How can a small helical protein cover a sheet rich in aromatic and aliphatic side chains while accommodating the charged loops at its edge? That is the problem posed by this site on a Gnk2-homologous domain-containing protein from Acereae. All structures and binding effects here come from computation, not measurement.

The target, possibly one domain of the full protein: MSSWKFSTIFVFLLSLSSSLFTFTGAADPTYVYHFCSGNNFTRNSTYQTNLKLLLSSLPSNANRSYGFSNTTEGQDPNRVYGLFQCRGDVTNTICQECVTFASTDATQRCPNQKGNIIWYDECLLHYSDSYIFLQQPQSLES

The starting 63-residue minibinder: QKLEEFRKLSATEKFAVLYALFHGGNSSFSELFIDFLRKHRPQNPEEFEEVADEAVEEYLRSQ

Predicted structure:
Amino acid sequence: MSSWKFSTIFVFLLSLSSSLFTFTGAADPTYVYHFCSGNNFTRNSTYQTNLKLLLSSLPSNANRSYGFSNTTEGQDPNRVYGLFQCRGDVTNTICQECVTFASTDATQRCPNQKGNIIWYDECLLHYSDSYIFLQQPQSLES
Amino acid sequence: QKLEEFRKLSATEKFAVLYALFHGGNSSFSELFIDFLRKHRPQNPEEFEEVADEAVEEYLRSQ
Repeated sequence: MSSWKFSTIFVFLLSLSSSLFTFTGAADPTYVYHFCSGNNFTRNSTYQTNLKLLLSSLPSNANRSYGFSNTTEGQDPNRVYGLFQCRGDVTNTICQECVTFASTDATQRCPNQKGNIIWYDECLLHYSDSYIFLQQPQSLES
Repeated sequence: QKLEEFRKLSATEKFAVLYALFHGGNSSFSELFIDFLRKHRPQNPEEFEEVADEAVEEYLRSQ
């Protein structure tokens, strides 16, 4: 008889713990806008493989690259160009979380398209089958 | 003037400038540009360039 009361109290305390954990470990980045571009690629194509590799590599760079990185994957005609840019006023942790989330979200919002640009409050992610890397015009740096 | 130089840039060059402004930790520009994207919802590259041109113009005017 007394063992039932102990088990009931234990289950009740576990349920209180669950409700007290009404929170999120890390909040998802705040989506703002996206644009899909370019031609479609075929599922299981070389382009898709290169895109997956590129997107998997960008988040690991977010801790080491001061909020920006660009890279390419593959060879023409299947080359993918990609970059991310975090806001200069967010931490490296927030930057990496944003780029990690974007790397999945972008392909969900632009399925099978070769190009995408997606914006959050915290970062942006841009990939394309065309060259997208340019030096910043010096007259506009300040 | 700087606005006319920006309008003459190619789309790729405009992206590079926008990314640099976003990177520079300029929260005034970043918030302005994000609000313009939310408000105008450009549907194609030409509309996106118009939104970018307008955001840069507004930012420069507010400096």

Each round makes substitutions in the running best. Residues belong to the binder unless marked as the target's.

Q: My colleague thinks H23N with S27G binds the target more poorly than the starting design. Is that true?

A: No, it is predicted to bind more strongly and becomes the running best. At the end of helix 2, asparagine keeps histidine's hydrogen bond and packing with target Q85. Loop position 27 still only grazes target R87 and D89, so the contacts leave the gain unexplained.

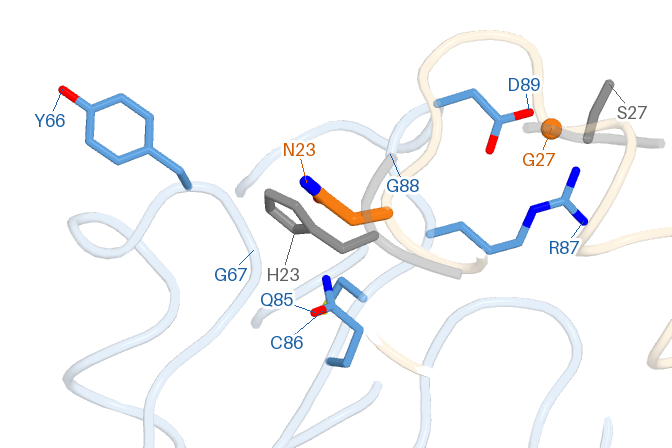
H23N and S27G near target Q85, R87 and D89, with old side chains gray, new ones orange and target residues blue. The close-ups each come from a single predicted structure, whose polar contacts are dashed; only those that persist from model to model count as bonds in the text.

Q: Is the binder improved by A16L, P45I and F48I?

A: It appears not; predicted binding worsens greatly, and no reliable pose emerges. A16 lay against target L134, while P45 and F48 in helix 4 covered target F35, Y33 and W119. Crowding at 16 or losing the ring at 48 could be responsible.

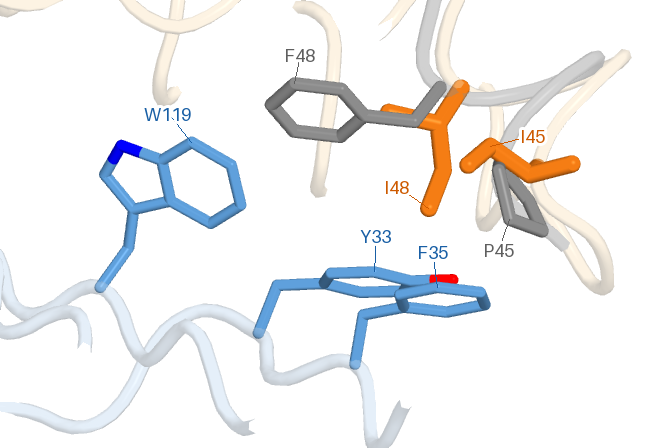
F48I and P45I beside target Y33, F35 and W119.

Q: Do E5W and S30A strengthen or weaken the complex?

A: They strengthen it in the model, and both are kept. In helix 1, tryptophan rests on target L140, a nonpolar partner that glutamate only brushed. A30 retains serine's contact with target R87 and may stabilize helix 3. T12 also gains contact with target L134.

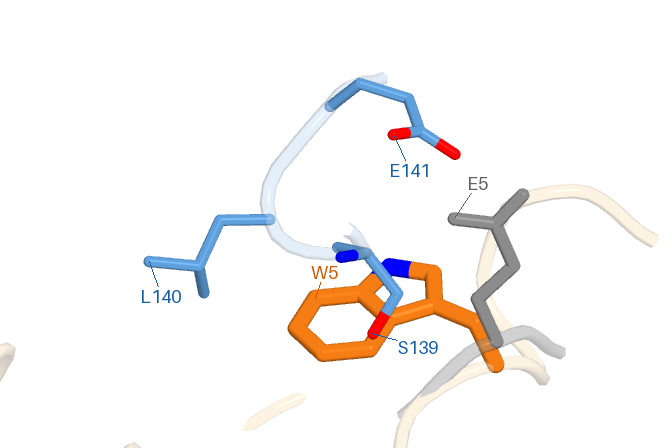
E5W beside target S139, L140 and E141.

Q: How should the variant with G24H and F33V rank against the running best?

A: Far below it in predicted binding, with no trustworthy pose. F33 in helix 3 lay against target W119, which valine may be too short to reach. G24 had no lasting target contact, but its loop may need glycine's flexibility.

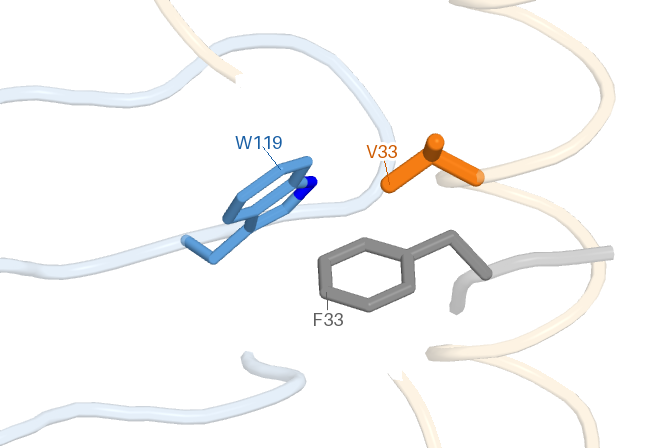
F33V beside target W119.

Q: What happens to affinity when G25E and E31A are introduced?

A: Predicted affinity rises, and both carry forward. Loop residue 25 now grazes target D89 as well as G88. Alanine at 31 gives up a salt bridge to target R87, so the contacts do not explain the gain, although alanine does favor helices.

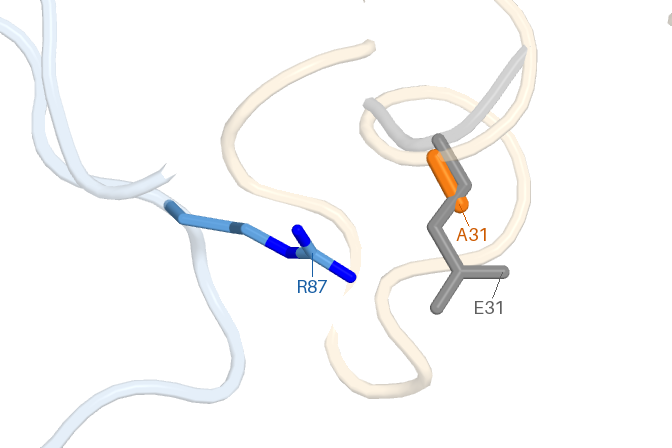
E31A beside target R87.

Q: My colleague expects Y19E with G27A to bind more poorly than the running best. Do you agree?

A: Yes, far more poorly, by prediction. In helix 2, glutamate keeps tyrosine's hydrogen bond to target H126 and contacts with L83 and L124, but loses target Q85 and W119. A27 settles against target D89 and F48 gains target F35, while F22 loses its backbone hydrogen bond to target G88. Either substitution could be responsible.

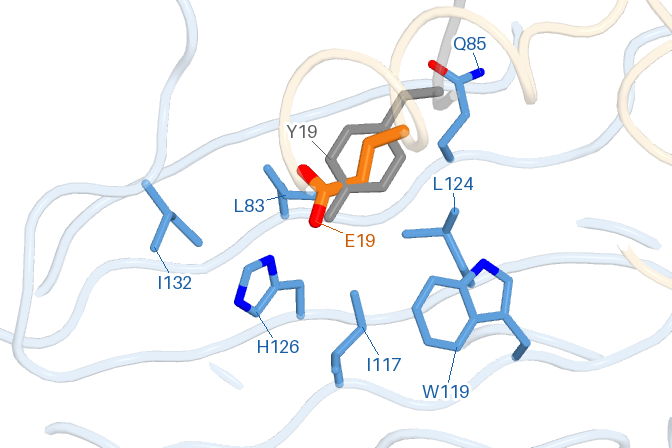
Y19E among target L83, Q85, W119, L124 and H126.

Q: Do F15L and F33V improve the binder?

A: It appears not; modelled binding worsens, and the pose shifts. In helix 2, F15 touched target I117 and H126, whereas leucine meets target W119 and L124. V33 loses target W119. Two smaller side chains probably fill this surface less well than two rings.

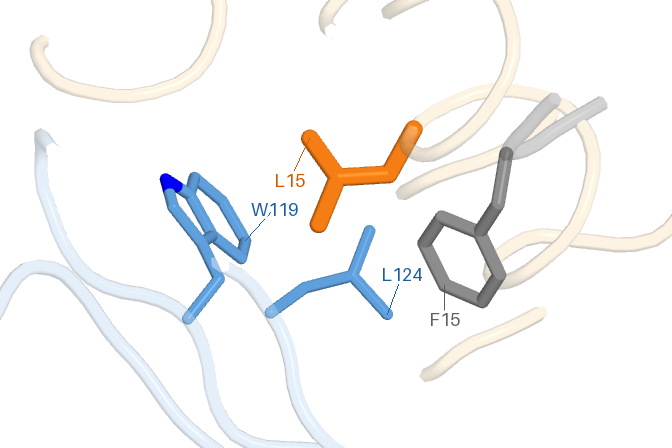
F15L near target W119 and L124, with the old binder laid onto the new pose.

Q: Do Y19E, E25P and A31K tighten or loosen the complex?

A: They are predicted to tighten it, and all three are kept. E19 retains the hydrogen bond to target H126 and lies against target L83, I117 and L124. P25 has no lasting contact, while K31 rests on target R87 and forms a salt bridge with target D89.

F15 gains target W119 and F48 gains target F35. N23 switches its hydrogen bond from target Q85 to the C86 backbone, and F22 loses its bond to target G88. Since Y19E also appeared in round 6, that setback may have come from G27A, or glutamate may need these new companions.

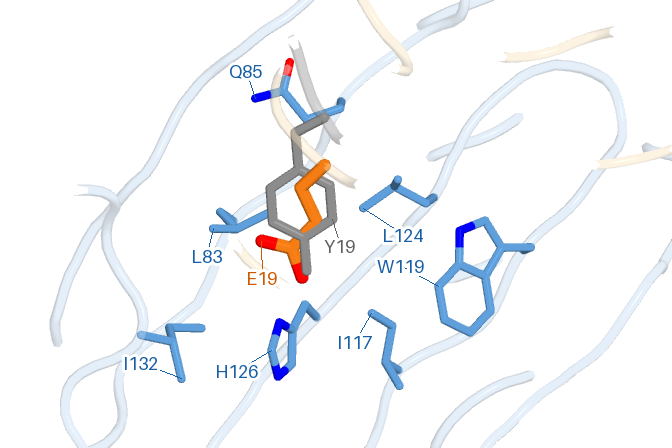
Y19E among target L83, I117, L124 and H126.

Q: Where does the variant with K31N, R41L and P42F rank?

A: Far below the running best in computed binding, without a dependable pose. Asparagine lacks lysine's charge for pairing with target D89. Loop residue P42 touched target Y33 and hydrogen-bonded to it through the backbone, an arrangement proline's rigidity may support. R41 had no stable contact to lose.

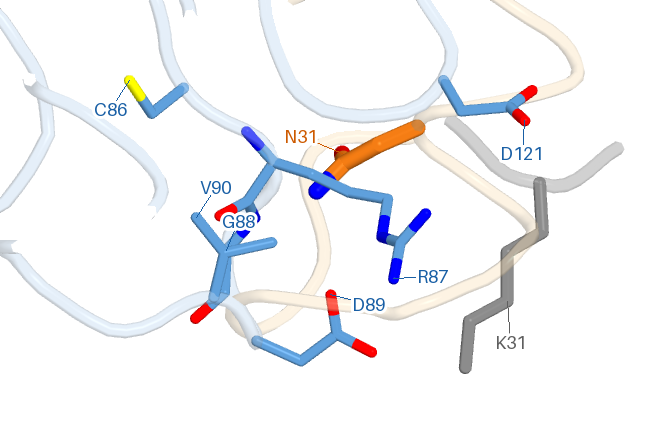
K31N near target R87 and D89, with the variant laid onto the earlier design's pose.

Q: What happens to affinity with A30P and N44Q?

A: Predicted affinity falls sharply. P30 still touches target R87, and loop residue 44 remains peripheral, near target Y33. V17 gains target P137, but K31 loses its packing against target R87 and F48 loses target F35. Proline may distort helix 3.

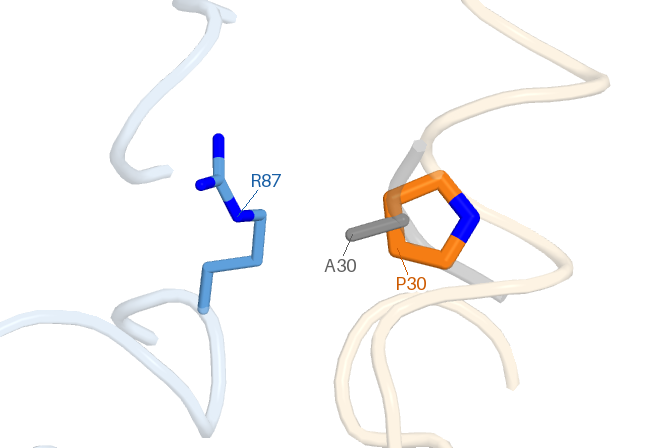
A30P beside target R87.

Q: Is my colleague right that R41Q with F48Y weakens binding?

A: Yes, the model predicts a large loss. Position 41 makes no lasting contact either way. F48 touched target Y33, F35 and W119, but tyrosine keeps only Y33, perhaps because its hydroxyl fits poorly among the rings. F15 trades target W119 for H126, and K31 stops packing against target R87.

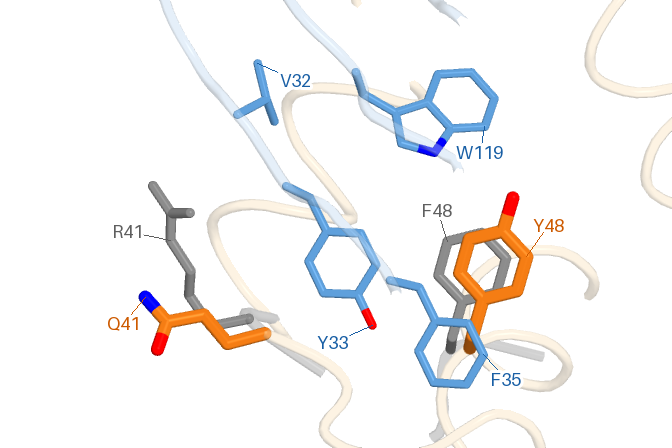
F48Y and R41Q near target V32, Y33, F35 and W119.

Q: Is the binder improved by F15I and F22L?

A: It appears not; predicted binding is far worse, and the pose is uncertain. F15 covered target F35, I117 and W119, while F22 covered target C86, R87, W119, C123 and L124. The replacements are still hydrophobic, suggesting that size and flatness matter at one or both positions.

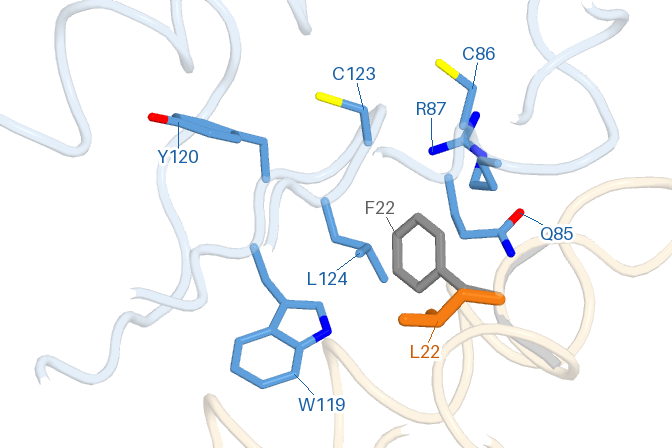
F22L near target C86, R87, W119, C123 and L124, with the variant laid onto the earlier design's pose.

Q: Do F15V and L37E strengthen or weaken the complex?

A: They greatly weaken it in the model, leaving no credible pose. Valine offers less surface than F15 did to target F35, I117 and W119. In helix 3, glutamate puts a charge where leucine rested on target V32 and Y33, which is probably costly.

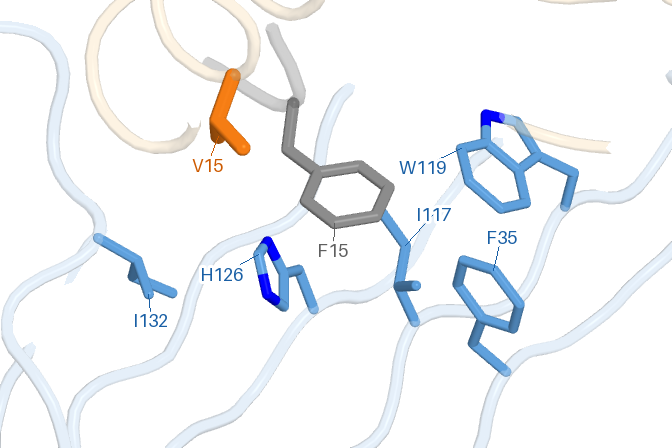
F15V near target F35, I117 and W119, with the variant laid onto the earlier design's pose.

Q: How does the variant with E19S, P42V and N44F rank?

A: Far below the running best in expected binding; its placement is unresolved. Serine may be too short to reach target H126, as both glutamate and tyrosine did. Valine removes proline's constraint beside target Y33, and phenylalanine adds bulk where N44 only skimmed target Y33 and F35.

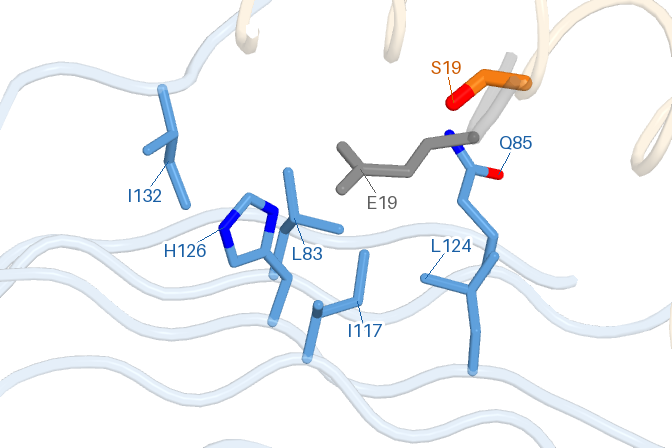
E19S near target L83, I117, L124 and H126, with the variant laid onto the earlier design's pose.

Q: What do T12Y, F33N and P45E do to affinity?

A: Computed affinity drops steeply, with no convincing pose. T12 in helix 2 only grazed target Y131. The other two substitutions put polar groups where F33 met target W119 and P45 met target F35, plausibly spoiling nonpolar contacts.

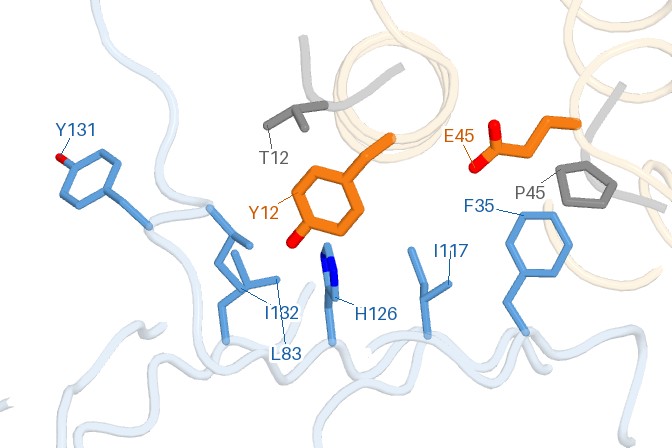
T12Y and P45E near target Y131 and F35, with the variant laid onto the earlier design's pose.

Q: Does F22W with R41M bind more poorly, as my colleague suspects?

A: Yes, predicted binding is much poorer. Tryptophan keeps target W119 and L124 and adds packing and a hydrogen bond to the backbone at target Q85, but loses target C86, R87 and C123. N23 loses its bond to the target C86 backbone, and position 41 still makes no lasting contact. The larger ring may not fit phenylalanine's niche.

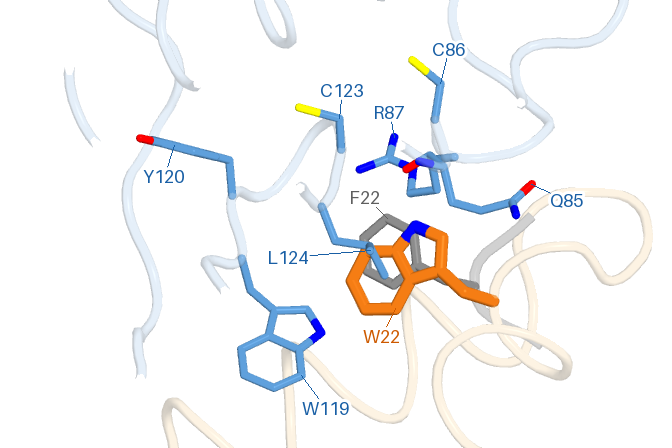
F22W among target Q85, C86, R87, W119, C123 and L124.

The best design comes from round 8, with a confidently modelled interface and predicted binding far better than the start. It carries E5W, Y19E, H23N, G25P, S27G, S30A and E31K.

Its sequence: QKLEWFRKLSATEKFAVLEALFNGPNGSFAKLFIDFLRKHRPQNPEEFEEVADEAVEEYLRSQ

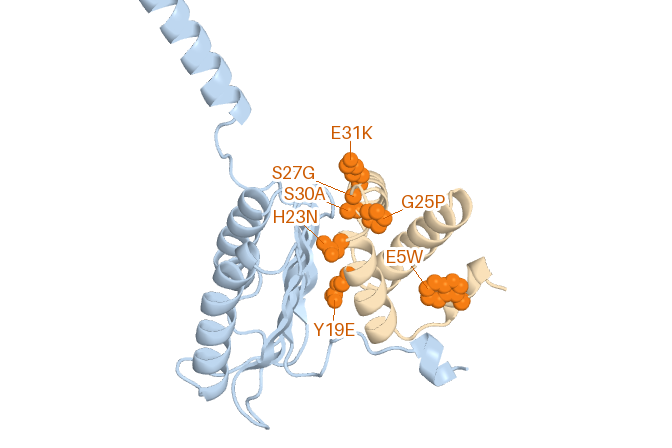
The whole final complex, with the target pale blue, the binder pale orange and side chains that differ from the start shown as orange spheres.

What does this target want? Substitutions always came in groups, so individual preferences are inferences. The predictions favor phenylalanines at 15, 22, 33 and 48 surrounding target W119. They also favor nonpolar I34, L37, P42 and P45 along target V32, Y33 and F35, and small A16 against target L134.

Around this core, they favor a long hydrogen-bonding side chain at 19 for target H126, asparagine at 23 for the target C86 backbone, and positive charges at 31 and 38 for target D89 and D121. They argue against shrinking or enlarging the phenylalanines, putting charges on the nonpolar patch, replacing P42, or introducing proline at 30.